Biochemist: The target is an aminopeptidase from Gammaproteobacteria, possibly just one domain: MEMINRKLYPELDLLLWDMHNTYVEPETAFRIYEERWRYVDKTKISESEERLIADLVKDFGGGIFMPA

The starting binder is a nanobody: QVQLQESGGGLVQPGGSLRLSCAASGDVDSIETVGWYRQSPGKQRELVATISFGGHTRHVYSVKGRFTISRENAKNAWYLQMNSLKPEDTGVYYCHAKTFRGVQSWGQGTQVTVSS

How does it sit?

Structural biologist: Every structure and binding outcome here is computed, not measured. Numbering runs sequentially along each chain. In CDR1, D29 makes a backbone-to-backbone hydrogen bond with target F65. In CDR2, S52 and the G54 backbone hydrogen-bond to target E50, while R58 forms a salt bridge with target E47. Binder F53 and CDR3's F100 cover a largely hydrophobic patch around target F65.

Biochemist: In what direction, if any, would D29Y move binding?

Structural biologist: Besides its backbone bond, D29 rests against target M66. Predicted binding moves sharply upward, making this the incumbent, the design that further edits build on. Tyrosine keeps both contacts, and its ring probably suits methionine better than a carboxylate does.

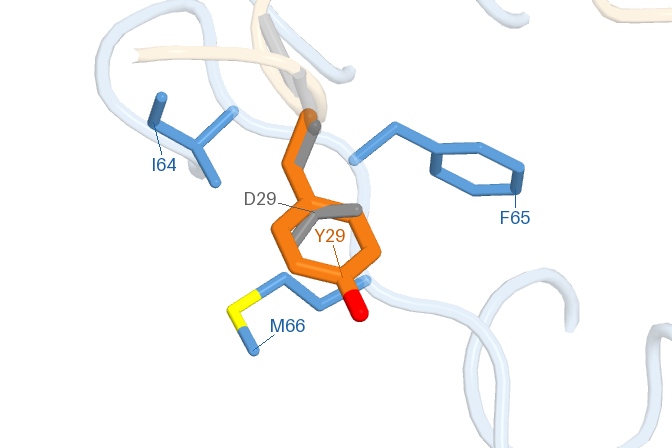
D29Y beside target I64, F65 and M66, with the old side chain gray, the new one orange and target residues blue. These views use one predicted model apiece and draw its polar contacts as dashes; only those that persist from model to model count as bonds in the text.

Biochemist: What's the verdict on H56L with R101F?

Structural biologist: H56 lies against target E47 and E50, and R101 hydrogen-bonds to the target's G62 backbone. The prediction is unfavorable: much weaker binding. No reliable pose emerges, so lost polar contacts are only a possible cause.

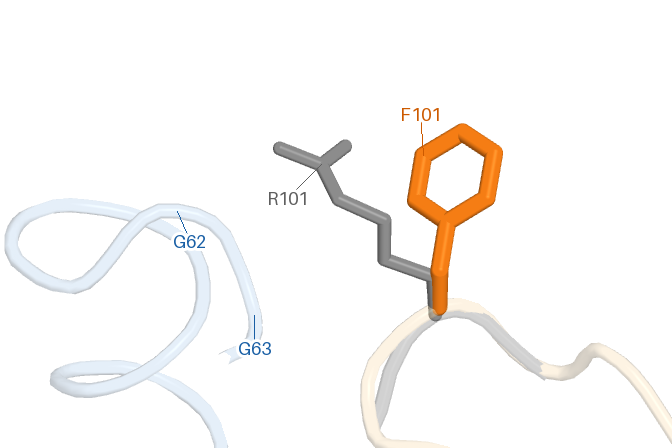
R101F overlaid on the earlier pose, near target G62 and G63.

Biochemist: Do F53K, G55Y and F100W together improve, impair or maintain binding?

Structural biologist: F53 touches target W37, E50, I53 and F65; G55 grazes target E50; F100 meets target A54, V57, G63 and F65. They are expected to impair it severely. The binder has no clear placement; perhaps lysine is costly to bury or the larger rings crowd the site.

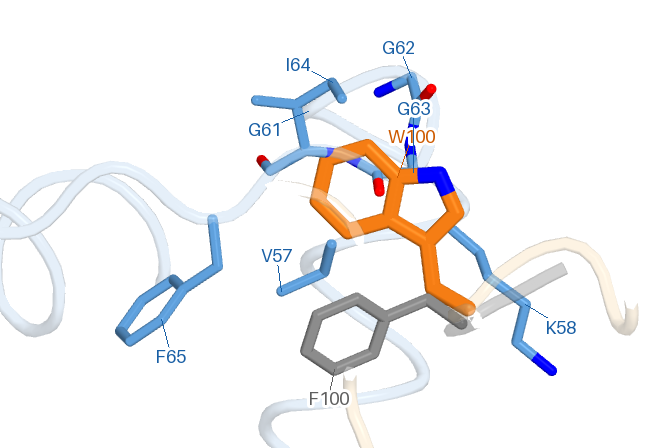
F100W overlaid on the earlier pose, near target V57, G63 and F65.

Biochemist: Is E32R with R101F positive, negative or null for affinity?

Structural biologist: E32 only brushes target A54, and R101 bonds to target G62. Strongly negative, by prediction. The pose is uncertain, and this trial cannot separate the edits.

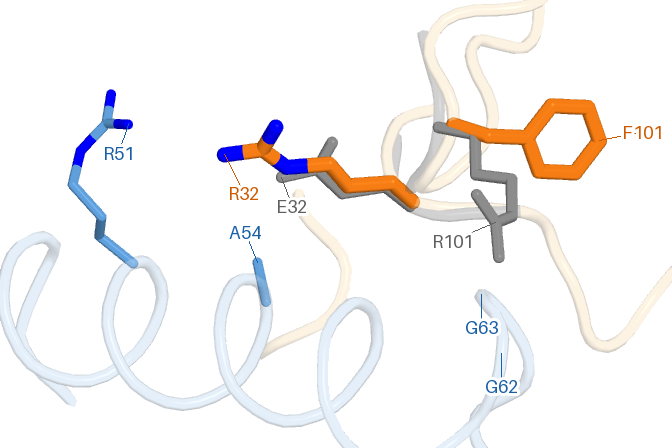
R101F and E32R overlaid on the earlier pose, near target R51, A54, G62 and G63.

Biochemist: How does F100L rate as a modification?

Structural biologist: The F100 ring spans target A54, V57, G63 and F65. Very harmful, the prediction says, with no dependable pose. Leucine is hydrophobic too, so this patch probably needs the ring's breadth or flatness.

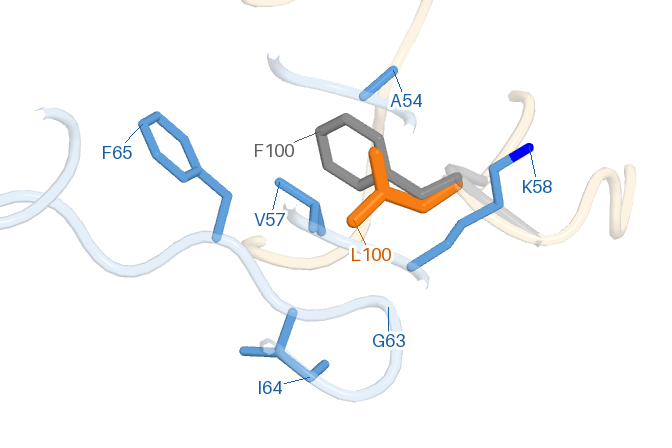
F100L overlaid on the earlier pose, near target A54, V57 and F65.

Biochemist: S30R with F53W: tighter, looser or the same?

Structural biologist: S30 skims target G63 and I64, while F53 sits among target W37, E50, I53 and F65. Much looser, as modelled. Placement is unresolved; either larger side chain might be hard to accommodate.

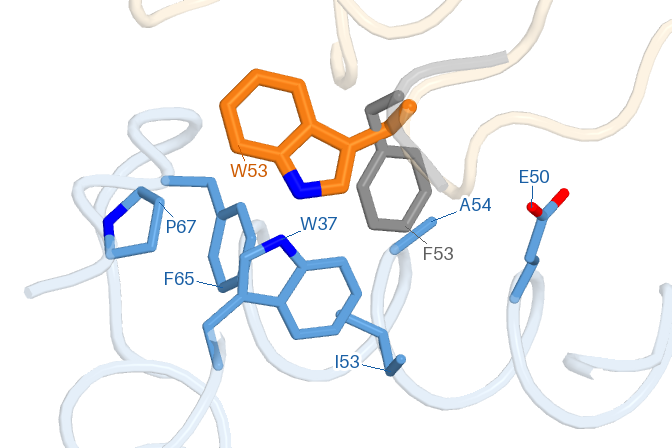
F53W overlaid on the earlier pose, near target W37, E50, I53 and F65.

Biochemist: Which way would S30L, F53T and F100M move binding?

Structural biologist: S30 lightly touches the target's loop, and both phenylalanines meet target F65. Steeply downward in the prediction, with no settled pose. Removing both rings plausibly strips out the hydrophobic center.

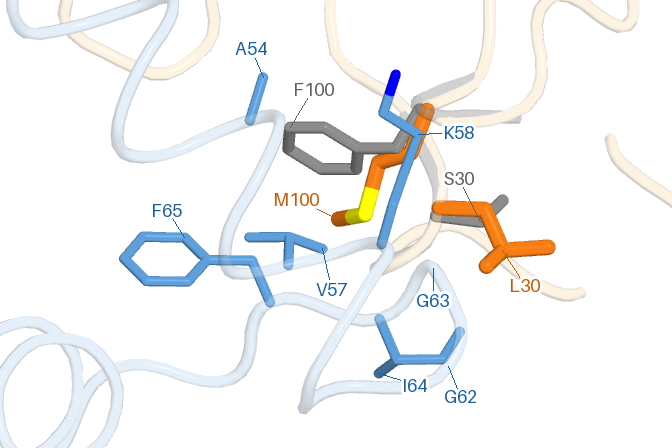
F100M and S30L overlaid on the earlier pose, near target V57, G63, I64 and F65.

Biochemist: What's the verdict on H56L alone?

Structural biologist: H56 contacts target E47 and E50. Unfavorable: far weaker predicted binding, and no trustworthy pose. With CDR2 as it stands, leucine may gain too little packing to replace a polar neighbor for those glutamates.

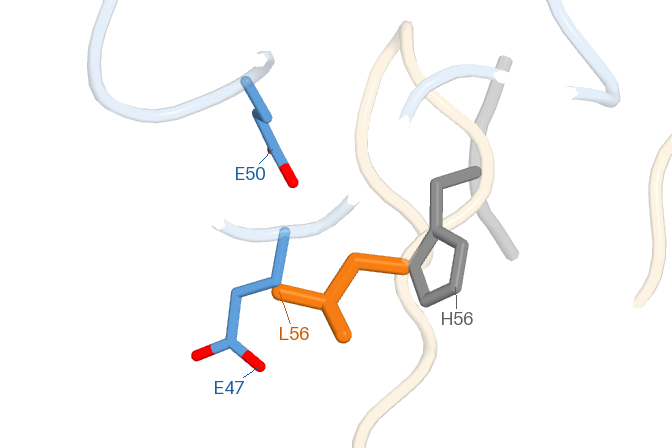
H56L beside target E47 and E50.

Biochemist: Would F53M with R101E improve, impair or maintain binding?

Structural biologist: F53 lies on the patch around target I53, and R101 donates a hydrogen bond to target G62. A large impairment is predicted, with the pose in doubt. Methionine lacks the ring's shape and glutamate cannot donate that bond; either could matter.

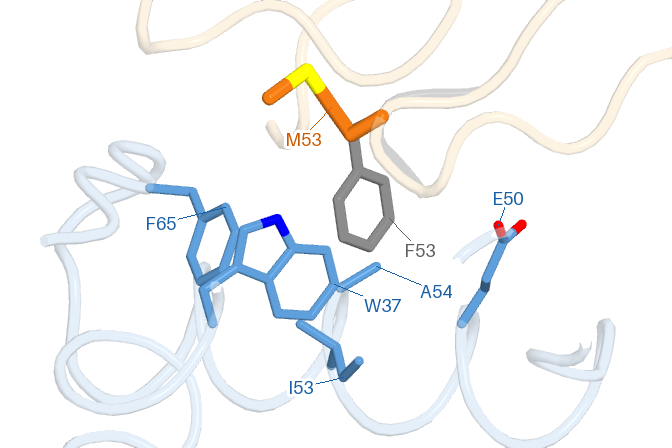
F53M overlaid on the earlier pose, near target W37, I53 and F65.

Biochemist: How do F100A and R101T together rate for affinity?

Structural biologist: F100 covers target V57 and its neighbors, while R101 reaches target G62. Heavily negative, as computed. No convincing pose forms, perhaps because alanine leaves the ring's space empty.

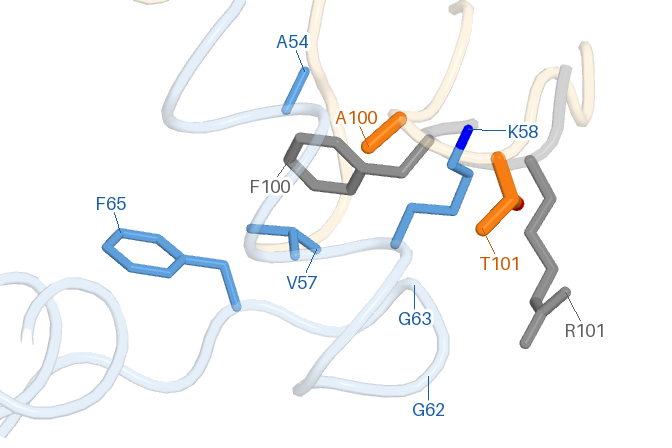
F100A and R101T beside target V57, G62, G63 and F65.

Biochemist: How would you rate G54A, H56L and R101F together?

Structural biologist: G54 barely reaches target W37, K42, I45 and E50. H56 meets target E47 and E50, and R101 bonds to target G62. Beneficial, by prediction, and all three enter the incumbent.

Binder A54 now nestles against target W37 and I45. L56 touches target I45 along with both glamate-free ends of the site unchanged from histidine, namely target E47 and E50. F101 lies along target K58, G62 and G63, and binder F53 trades target W37 for target A54. The other two edits fare badly without G54A, so alanine makes the difference here. Its methyl may fill a gap or steady the loop so that leucine can pack.

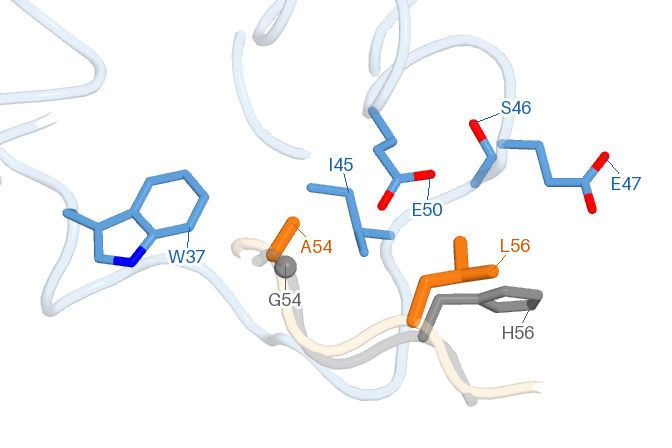
H56L and G54A beside target W37, I45, E47 and E50.

Biochemist: S52T with F100E: tighter, looser or the same?

Structural biologist: S52 hydrogen-bonds to target E50, and F100 covers the patch around target V57. Far looser, as modelled, without a credible pose. Burying a carboxylate is a likely cost, though threonine could also disturb the hydrogen bond.

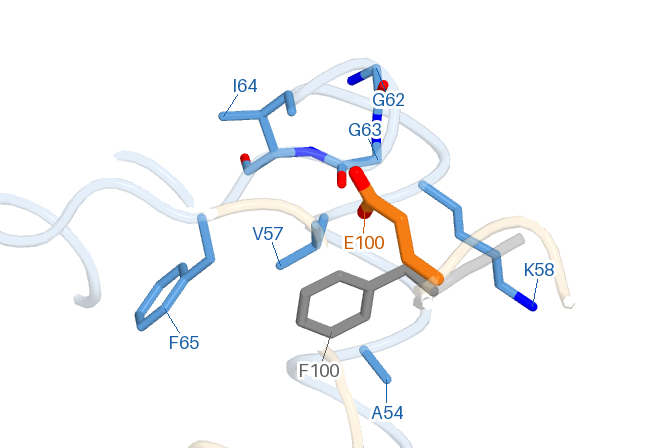
F100E overlaid on the earlier pose, near target A54, V57 and F65.

Biochemist: In what direction would E32R alone move binding?

Structural biologist: E32 hardly touches target A54. Predicted binding goes far downward, and the pose becomes uncertain. That faint contact doesn't explain it; repulsion from nearby target R51 is one possibility.

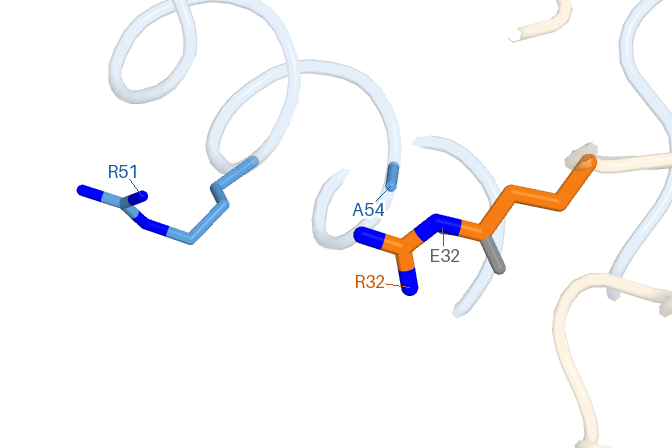
E32R overlaid on the earlier pose, near target R51 and A54.

Biochemist: What's the verdict on F53D with F100I?

Structural biologist: F53 now contacts target E50, I53, A54 and F65, sharing the last two with binder F100. Unfavorable: much weaker binding is expected. There is no firm pose, but aspartate would presumably sit poorly between hydrophobic residues and a glutamate, and isoleucine cannot mimic a ring.

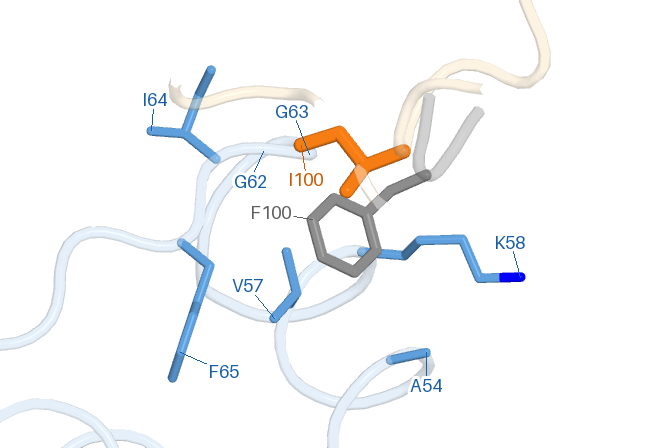
F100I overlaid on the earlier pose, near target A54, V57 and F65.

Biochemist: Do Y29D and L56H together improve, impair or maintain binding?

Structural biologist: Y29 meets target F65 and M66, and L56 touches target I45, E47 and E50. They are predicted to impair it. D29 keeps tyrosine's contacts, but H56 retains only target E50. Binder A54 swaps target I45 for E50, and F53 loses target A54. Poorer packing around target I45 may contribute, as may losing the tyrosine ring.

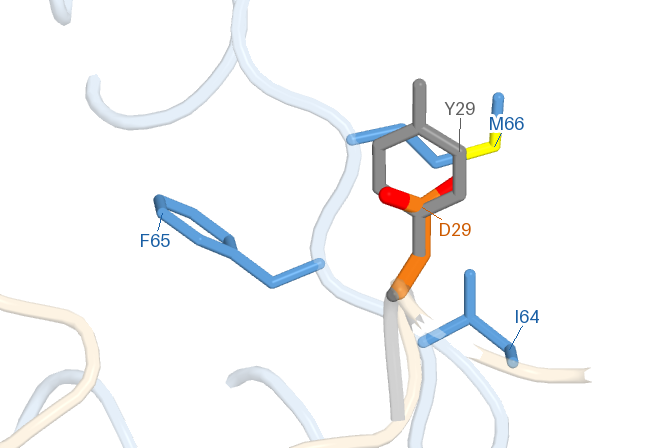
Y29D beside target I64, F65 and M66.

Biochemist: Is G55E with R58K positive, negative or null for affinity?

Structural biologist: G55 just grazes target K42, and R58 pairs with target E47. Positive, as computed, so both join the incumbent. E55 rests against target K42, while binder K58 preserves the salt bridge. An acid beside the target's lysine may help, though neither edit is tested alone.

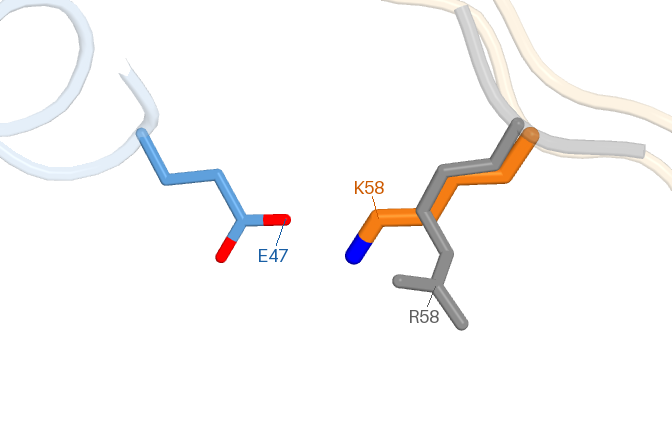
R58K beside target E47.

Biochemist: How does Y29H with L56A rate?

Structural biologist: Y29 contacts target F65 and M66, and L56 now sits against target I45 and E50. Roughly neutral in the prediction, so the incumbent stays. H29 keeps tyrosine's contacts, while A56 only brushes target E50. Binder F53 trades target A54 for W37, and binder A54 gains target E50. Histidine's ring may stand in for tyrosine's, and repacking may offset the lost leucine.

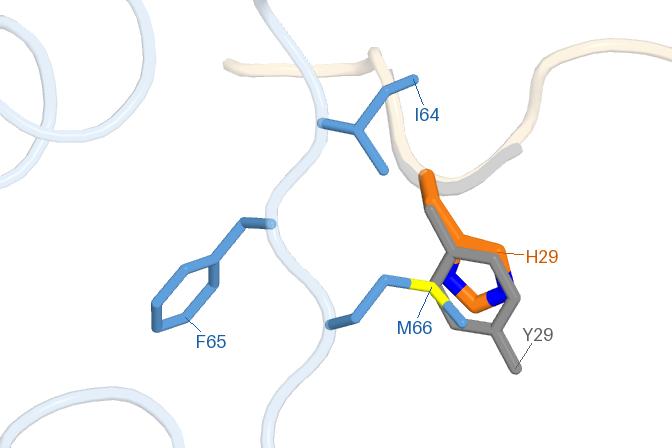
Y29H beside target I64, F65 and M66.

Biochemist: Which design is best overall?

Structural biologist: The one carrying D29Y, G54A, G55E, H56L, R58K and R101F, predicted to bind far better than the start, with a confidently modelled interface: QVQLQESGGGLVQPGGSLRLSCAASGDVYSIETVGWYRQSPGKQRELVATISFAELTKHVYSVKGRFTISRENAKNAWYLQMNSLKPEDTGVYYCHAKTFFGVQSWGQGTQVTVSS

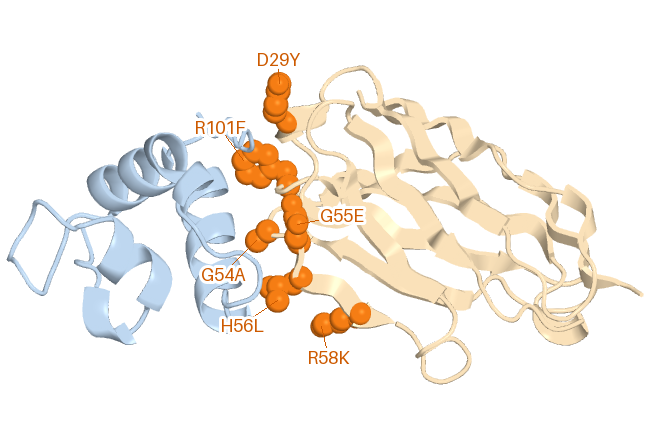
The final complex, with the target pale blue, the binder pale orange and side chains that differ from the start as orange spheres.

Biochemist: What does this target want from a binder?

Structural biologist: The predictions favor phenylalanines at binder positions 53 and 100, covering target I53, A54, V57 and F65. The evidence is firmer for 100, since 53 never changes alone. They also favor tyrosine, or perhaps histidine, at 29 beside target M66, and alanine at 54 against target W37 and I45. Around that center, the best design has S52 bonding to target E50, a positive charge at 58 for target E47, glutamate at 55 by target K42, and F101 along the target's loop.

They argue against replacing either central phenylalanine, putting arginine at 32 or aspartate at 29, and introducing leucine at 56 while binder position 54 is still glycine.